Mutating a nanobody against the DRBM domain of ribonuclease 3

The target is the DRBM domain of ribonuclease 3 from Dehalococcoides mccartyi.

Target sequence: DYKSRLQELIQAQLQLTPRYRITNFSGPEHNRLFIAEVYAEDRVFAEGSGRSKKEAETNAAKVALQQFEN

Starting nanobody, numbered sequentially like the target: QVQLVETGGGLVQTGGSLRLSCKASGRAVILNPLGWFRQAPGKERDFVAKINYGGTTTTYADSVKGRFTISRDNASNMVYLLMNNLKPEDTAVYYCAAWKPIDWGSTRESAVEYWGQGTQVTVSS

Modelled complex:
């Protein structure tokens, strides 16, 4: 949901597709914290964290939308 | 190629008004928070005002609150600073600024990714 909404905004305004990358993680295998960045070209829009890579990416997208629209 | 180009600076009497404009060019800054800093002679560059892409969140330095209004037109990629009730202490070079998206919550100079060349505002007695 957040990833799709962010993609729509970035594609409409910048004609780019947002990409995600995991920039850090820590903790034991069963309790790992992931940090993700969302970016396009070389410009980082936001970061987010989560207990899985998917959660971290979704939270990065959420933070980016909040910054742009709220 | 990001460019921020300021216009509208000039000489104005105390109590007067002036509207600054900044044209933001470049796809890379369309969604960025935009705003203004100013630098008086012999002083550091100080935050004045900023506005997010959606236009829903504005932030002002305490010294200009109630007198200055920032606005943004995303169709033309313009940001404006309407300065009312100007005082001699408002005399400065005013810089248009585009924030790093990830640092949008900061009012520090280090949060700014792109700067304009500046426009002089002089407020006389």
């Amino acid at each position: 949901d957040y990833k799709s909404r962010l993609q729509e905004l970035i594609q409409a305004q910048l004609q780019l597709t947002p990409r995600y990358r995991i920039t850090n993680f820590s903790g034991p295998e069963h309790n790992r914290l992931f940090i993700a960045e969302v970016y396009a070209e070389d410009r980082v829009f936001a970061e987010g964290s989560g207990r899985s890579k998917k959660e971290a990416e979704t939270n990065a997208a959420k933070v980016a939308l909040q910054q742009f629209e709220n | 190629q990001v460019q921020l180009v300021e216009t509208g600076g000039g000489l104005v009497q105390t109590g007067g008004s002036l509207r600054l404009s900044c044209k933001a060019s470049g796809r890379a800054v369309i969604l960025n928070p935009l705003g203004w800093f100013r630098q008086a002679p012999g002083k550091e560059r100080d935050f004045v005002a900023k506005i997010n892409y959606g236009g829903t969140t504005t932030t002002y330095a305490d010294s200009v609150k109630g007198r200055f209004t920032i606005s943004r037109d995303n169709a033309s990629n313009m940001v404006y600073l309407l300065m009312n009730n100007l005082k001699p202490e408002d005399t400065a070079v005013y810089y248009c600024a585009a924030w790093k998206p990830i640092d949008w919550g900061s009012t520090r100079e280090s949060a700014v990714e792109y700067w304009g060349q500046g426009t002089q505002v002089t407020v006389s007695s």

Nothing here is measured; every structure and every effect on binding is a computed prediction.

Changing the nanobody's threonine 56 to serine and glycine 105 to leucine: good idea or bad idea for binding? Good idea, as predicted affinity rises sharply. Thr56, in CDR2, hydrogen bonds to the backbone of the target's Glu69. Ser56 bonds to the target's Asn70 instead, and neighboring Thr57 adds a backbone-to-backbone bond there. Losing a methyl group may let the loop settle against the target's chain end. Position 105, in CDR3, has no steady contact either way, though its share of the gain is unknown. Both mutations enter the parent sequence, the best design so far.

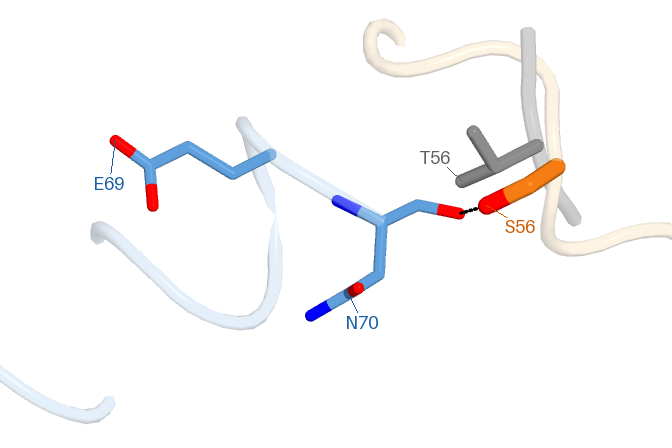
Threonine 56 to serine beside the target's Glu69 and Asn70, with the old side chain gray, the new one orange and target residues blue. The close-ups each come from a single predicted structure, whose polar contacts are dashed; only those that persist from model to model count as bonds in the text.

What is the predicted effect of leucine 31 to glutamine with tyrosine 53 to glutamine? Negative, and strongly so. The parent's Leu31, in CDR1, nestles against the target's Gln13, Leu14 and Phe68, while Tyr53, in CDR2, lies against Gln13 and Phe68 and hydrogen bonds to Gln13. The variant has no reliable bound structure. Polar glutamines are probably poor cover for this largely greasy patch between helices.

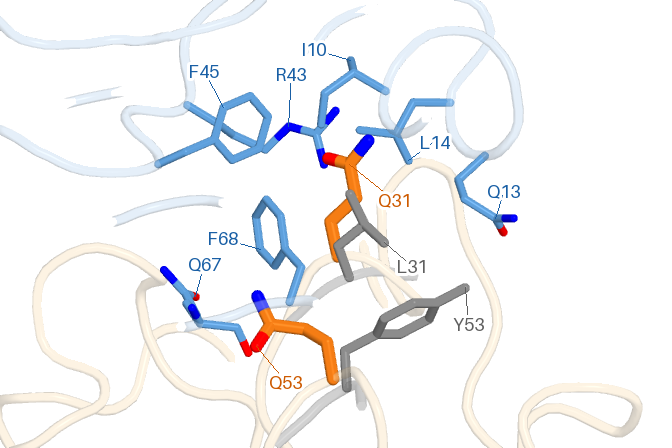
Leucine 31 and tyrosine 53 to glutamine, overlaid on the parent's pose near the target's Gln13, Leu14 and Phe68.

How should we classify valine 29 to tryptophan with tyrosine 53 to isoleucine: enhancing, neutral or detrimental? Highly detrimental to predicted affinity, with no dependable placement on the target. Val29, in CDR1, has no steady contact to lose, but tryptophan adds considerable bulk. Isoleucine keeps position 53 hydrophobic while giving up the flat ring and the hydroxyl, so greasiness alone may not be enough beside the target's Gln13 and Phe68.

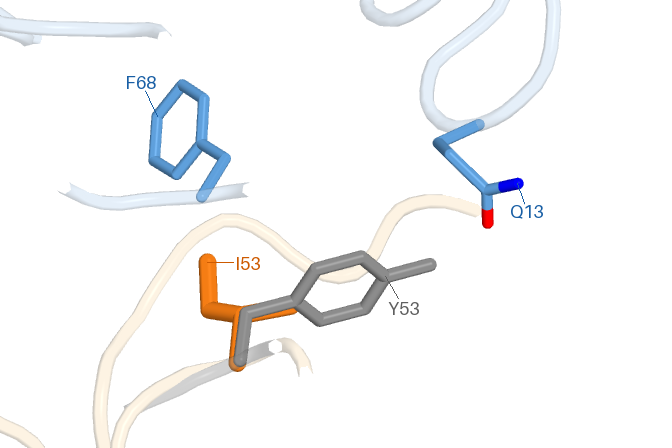
Tyrosine 53 to isoleucine, overlaid on the parent's pose beside the target's Gln13 and Phe68.

Is arginine 27 to glutamate with leucine 31 to valine likely to strengthen binding? No, it is predicted to weaken it greatly, and the pose becomes uncertain. Arg27, in CDR1, touches the target's Leu14 and Leu16, hydrogen bonds to the Leu14 backbone and forms a salt bridge with Glu41. Glutamate would bring like charges together, and the shorter Val31 may fall short of the surface that leucine covers.

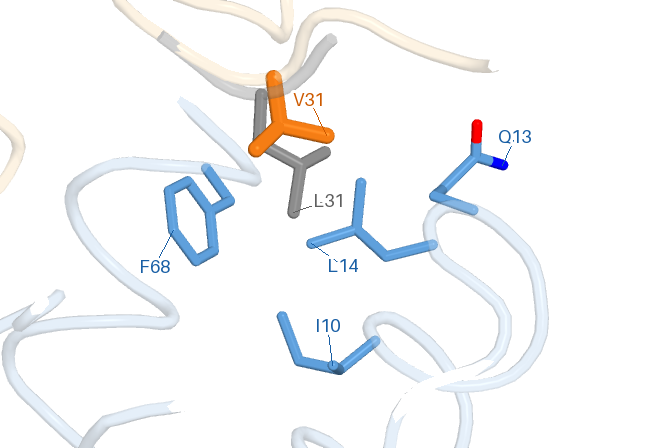
Leucine 31 to valine, overlaid on the parent's pose near the target's Gln13, Leu14 and Phe68.

Should glycine 55 to aspartate with threonine 57 to valine go into an affinity-maturation round? No; the pair is predicted to undermine binding severely, leaving no trustworthy complex. In CDR2, Gly55 only grazes the target's Asn70, while Thr57 hydrogen bonds to its backbone. Valine has threonine's shape without the hydroxyl, and aspartate may restrict a turn that relies on glycine's flexibility.

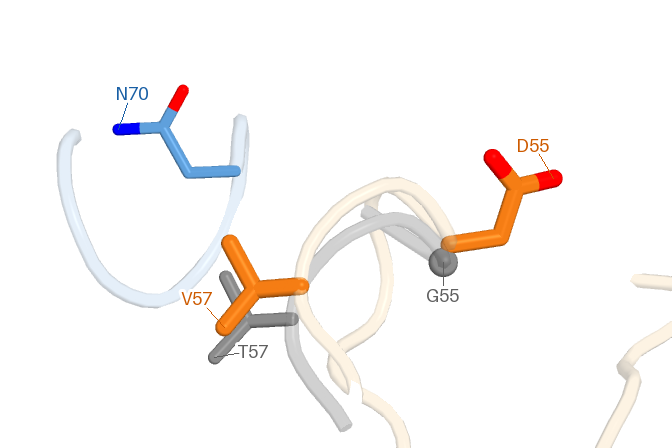
Threonine 57 to valine and glycine 55 to aspartate beside the target's Asn70.

Is binding gained or reduced with tyrosine 53 to tryptophan and proline 101 to leucine? Reduced, by prediction, though the nanobody still docks. Trp53 keeps the target's Gln13 and Phe68 and reaches Leu9, but loses the hydrogen bond to Gln13. Pro101, in CDR3, rests on the target's Phe45 and bonds through its backbone to Gln67; leucine touches Phe45, Gln67 and Phe68 without that bond. The added hydrophobic contact apparently fails to repay the lost bonds, or perhaps proline's rigidity.

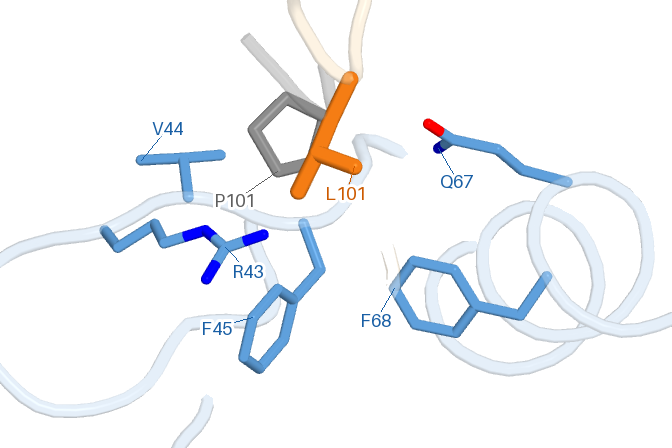
Proline 101 to leucine near the target's Phe45, Gln67 and Phe68.

Are isoleucine 30 to asparagine and leucine 31 to asparagine a good idea or a bad one? Bad; predicted binding drops steeply, and no convincing pose emerges. Both CDR1 residues normally lean on the target's Leu14. Asparagine is nearly leucine's size, but its amide needs hydrogen-bond partners, which the target's Leu14 and Phe68 side chains cannot supply.

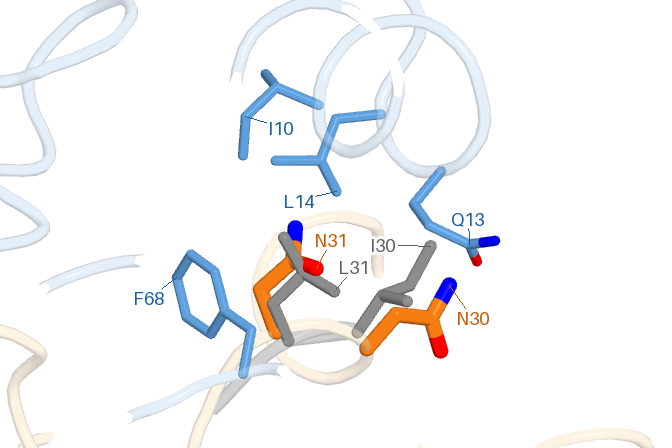
Isoleucine 30 and leucine 31 to asparagine, overlaid on the parent's pose near the target's Leu14 and Phe68.

What do tyrosine 53 to arginine and threonine 57 to asparagine do to predicted binding? The effect is negative, by a wide margin, and the binding mode is unresolved. Arginine can donate hydrogen bonds, but puts a flexible, charged chain where a ring met the target's Phe68. Asparagine may also disturb Thr57's bonds to the target's Asn70.

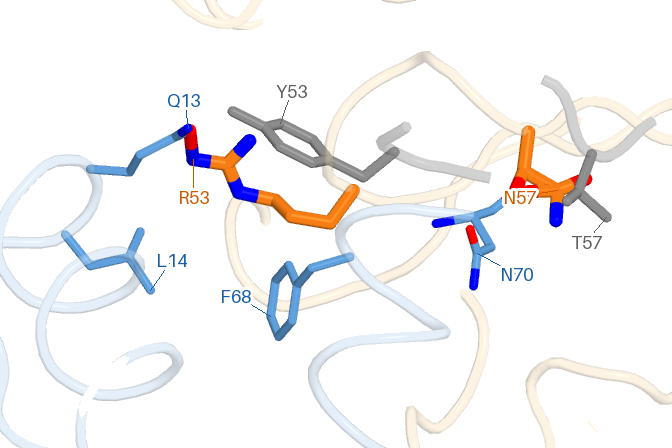
Tyrosine 53 to arginine and threonine 57 to asparagine near the target's Gln13, Phe68 and Asn70.

Is threonine 57 to aspartate with leucine 105 to arginine enhancing, neutral or detrimental? Neutral, as far as predicted affinity goes. Asp57 loses the hydrogen bonds to the target's Asn70 and merely brushes it, while Arg105, like leucine, makes no lasting contact. Elsewhere, Arg27 picks up the target's Gln15 and Leu31 reaches its Leu9, which may compensate. Thr57's bonds therefore seem dispensable, suggesting that their loss alone does not explain the earlier setbacks involving this position. The parent sequence stays unchanged.

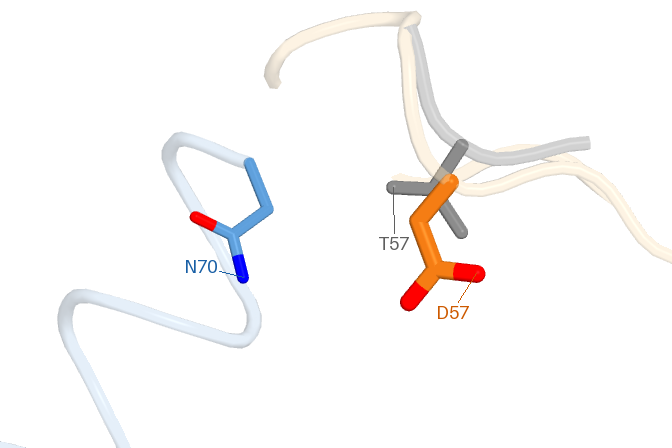
Threonine 57 to aspartate beside the target's Asn70.

Would arginine 27 to glycine with tyrosine 53 to tryptophan strengthen binding? No, a large loss is predicted, with no settled pose. Glycine removes the side chain that reaches the target's Leu14, Leu16 and Glu41. Since Trp53 still allowed docking alongside Leu101, suspicion falls on Gly27, although neither mutation is tested alone.

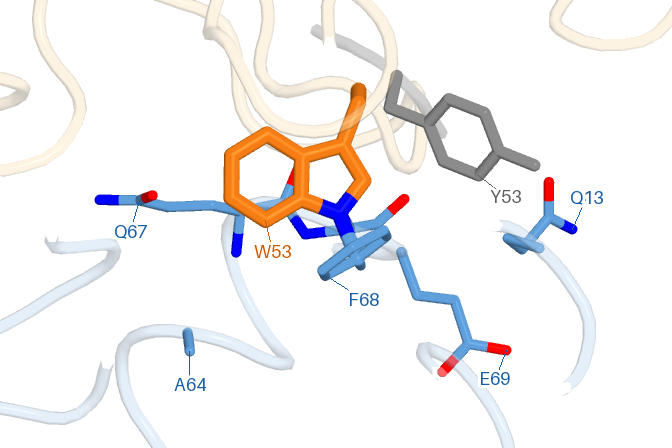
Tyrosine 53 to tryptophan near the target's Gln13, Gln67 and Phe68.

Do asparagine 32 to serine and tryptophan 99 to phenylalanine belong in a maturation round? Yes; together they boost predicted binding. In the parent, Asn32 of CDR1 has no steady contact, whereas the smaller serine hydrogen bonds to Arg43 on the target's strand. Position 99, in CDR3, stays off the target but may influence loop shape. Ile102 gains a backbone-to-backbone bond with the target's Val44, Asn52 bonds to the backbone of its Gln67, and Leu31 regains its Leu9, suggesting a closer overall fit. Both mutations join the parent sequence.

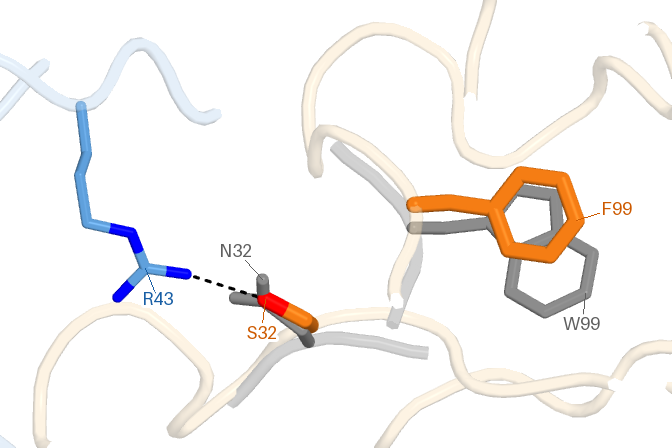
Asparagine 32 to serine and tryptophan 99 to phenylalanine, with the target's Arg43.

With isoleucine 30 to valine and leucine 31 to tyrosine, is binding gained or reduced? Greatly reduced in the prediction, which cannot place the nanobody with confidence. Ile30 touches the target's Leu14 and bonds through its backbone to Arg43; valine offers less reach. Leu31 now sits among the target's Leu9, Gln13, Leu14 and Phe68, where tyrosine may be too long.

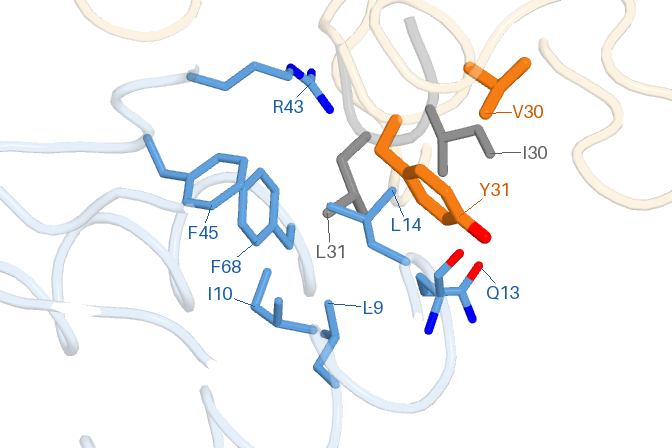
Leucine 31 to tyrosine and isoleucine 30 to valine, overlaid on the parent's pose near the target's Leu9, Leu14 and Phe68.

Alanine 28 to serine with tryptophan 104 to phenylalanine: good idea or bad? Bad, with a large fall in predicted affinity. The mutated residues explain little directly: position 28, in CDR1, keeps its backbone bond to the target's Arg43, and position 104, in CDR3, still lies against its Gln67. However, Pro101 and Ile102 lose their backbone bonds to the target's Gln67 and Val44, and Leu31 loses its Leu9. The larger tryptophan ring may help hold CDR3 in position.

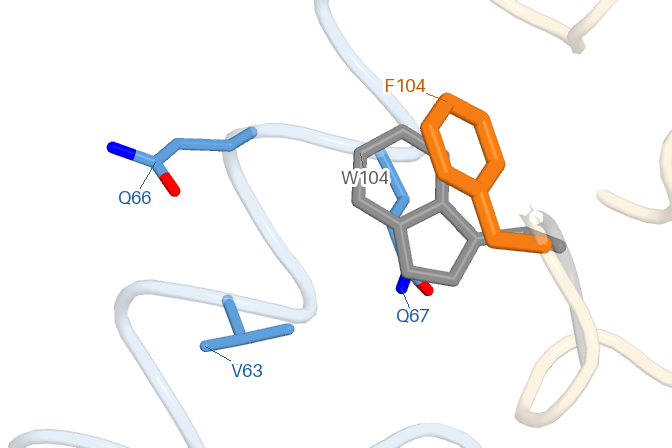
Tryptophan 104 to phenylalanine near the target's Val63, Gln66 and Gln67.

What verdict describes the predicted effect of isoleucine 30 to tryptophan with serine 56 to glutamine? Negative. Trp30 keeps isoleucine's contacts and spreads onto the target's Leu16 and Arg43. Gln56 keeps the backbone-to-backbone bond with the target's Asn70 but loses serine's additional bond there. A short hydroxyl side chain may matter more than the extra surface, or the tryptophan may fit awkwardly.

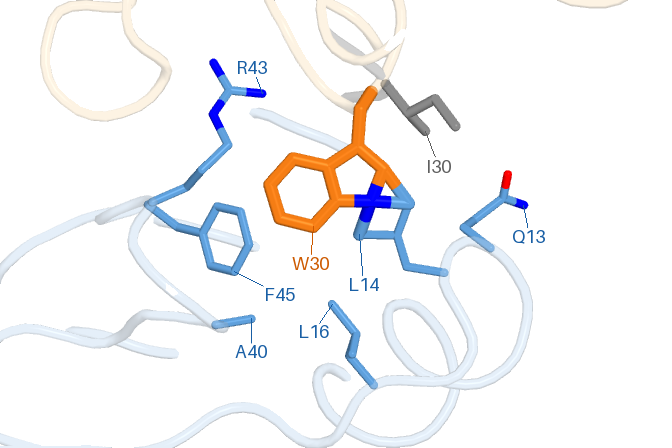
Isoleucine 30 to tryptophan near the target's Leu14, Leu16 and Arg43.

Would you class valine 29 to alanine with leucine 31 to phenylalanine as enhancing, neutral or detrimental? Severely detrimental to predicted binding, with the pose left in doubt. Val29 only skims the target's Arg43, so alanine sacrifices little direct contact. Phenylalanine keeps position 31 hydrophobic, but its rigid ring may not fit between the target's Leu14 and Phe68.

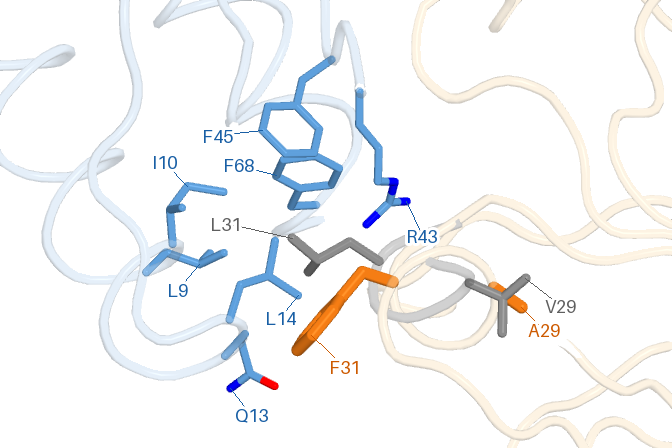
Leucine 31 to phenylalanine and valine 29 to alanine, overlaid on the parent's pose near the target's Leu14, Arg43 and Phe68.

Are serine 32 to glutamine and isoleucine 102 to valine likely to tighten binding? No, they are expected to weaken it considerably, and no reliable complex results. Glutamine may be too long to reproduce serine's bond to the target's Arg43. Ile102 lies along the target's Val44 and Ala46, and valine would cover less of that strand. Both mutations thus act on the same stretch of target.

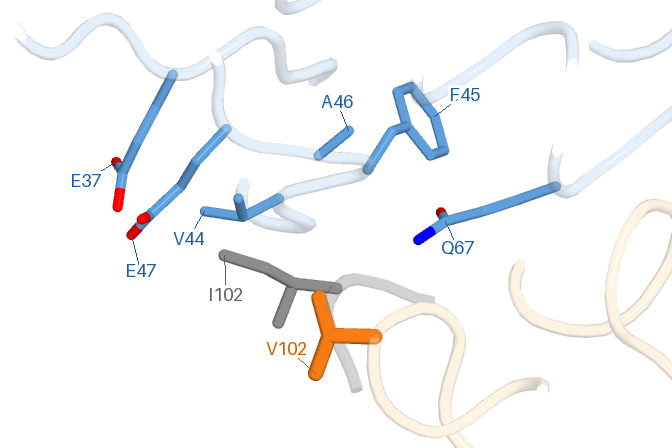
Isoleucine 102 to valine near the target's Val44, Phe45 and Ala46.

Should we take leucine 31 to isoleucine and isoleucine 102 to threonine into maturation? No; predicted binding suffers badly, and the docking is uncertain. Isoleucine has leucine's atoms but branches closer to the backbone, which may spoil the fit against the target's helices. Threonine makes position 102 smaller and more polar beside the target's Val44 and Ala46. Either could be responsible.

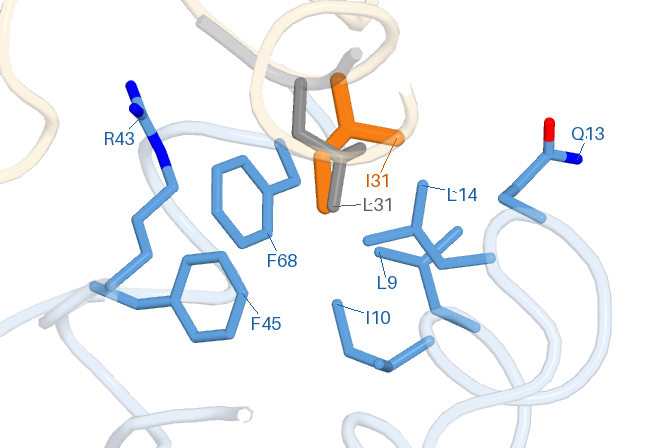
Leucine 31 to isoleucine near the target's Leu9, Gln13, Leu14 and Phe68.

Is binding gained or reduced with arginine 27 to lysine and leucine 34 to methionine? Gained, according to the prediction. In the current parent, Arg27 makes only its salt bridge with the target's Glu41. Lysine gives that up, hydrogen bonds to the backbone of the target's Leu14 and lies along Leu14 and Leu16, much as arginine did earlier. Its slimmer tip may favor that arrangement. Position 34, in CDR1, has no steady target contact, though methionine could help indirectly. Asn52 loses its bond to the target's Gln67. Both mutations are kept.

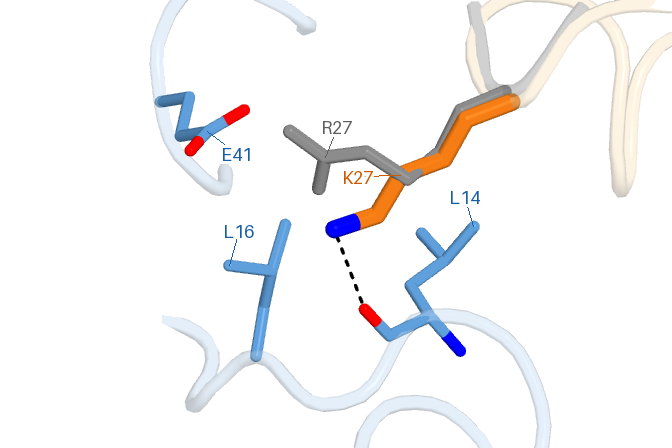
Arginine 27 to lysine near the target's Leu14, Leu16 and Glu41.

This variant is the best overall, with a confidently modelled interface and far better predicted binding than the start. It carries Lys27, Ser32, Met34, Ser56, Phe99 and Leu105.

Final sequence: QVQLVETGGGLVQTGGSLRLSCKASGKAVILSPMGWFRQAPGKERDFVAKINYGGSTTTYADSVKGRFTISRDNASNMVYLLMNNLKPEDTAVYYCAAFKPIDWLSTRESAVEYWGQGTQVTVSS

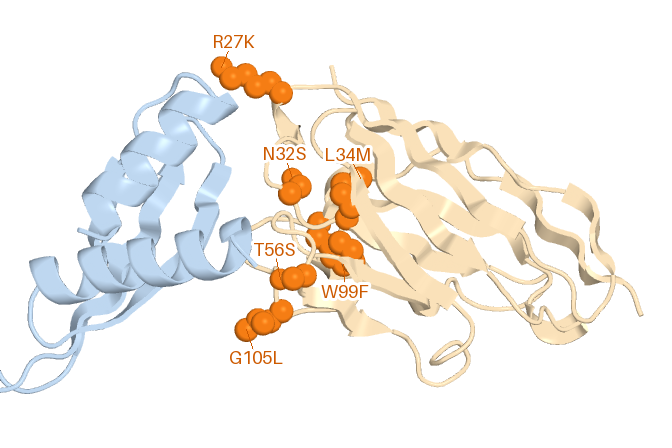
The final complex, with the target pale blue, the nanobody pale orange and side chains that differ from the start as orange spheres.

So what does this target want from a binder? Because the mutations come in pairs, single-position preferences are inferences. On the helical patch formed by the target's Leu9, Gln13, Leu14 and Phe68, the predictions favor leucine at nanobody position 31, flanked by Ile30 and by Tyr53, which offers both a ring and a hydrogen bond. Position 27 favors a long, positive side chain that can lie along the target's Leu14 and Leu16.

Along the target's strand from Arg43 to Phe45, they favor a small hydroxyl at nanobody position 32, backbone bonds from Ala28, Ile30 and Ile102, and the hydrophobic contacts of Pro101 and Ile102. Trp104 covers the target's Val63 and Gln67. At the target's chain end, they favor Gly54 and Ser56 bonding to the backbones of Phe68 and Asn70, while positions 57 and 105 appear more tolerant.

The predictions argue against replacing the nanobody's Leu31 or Tyr53, shrinking Ile102 or Trp104, removing the positive side chain at 27, or adding bulk at the expense of hydrogen bonds.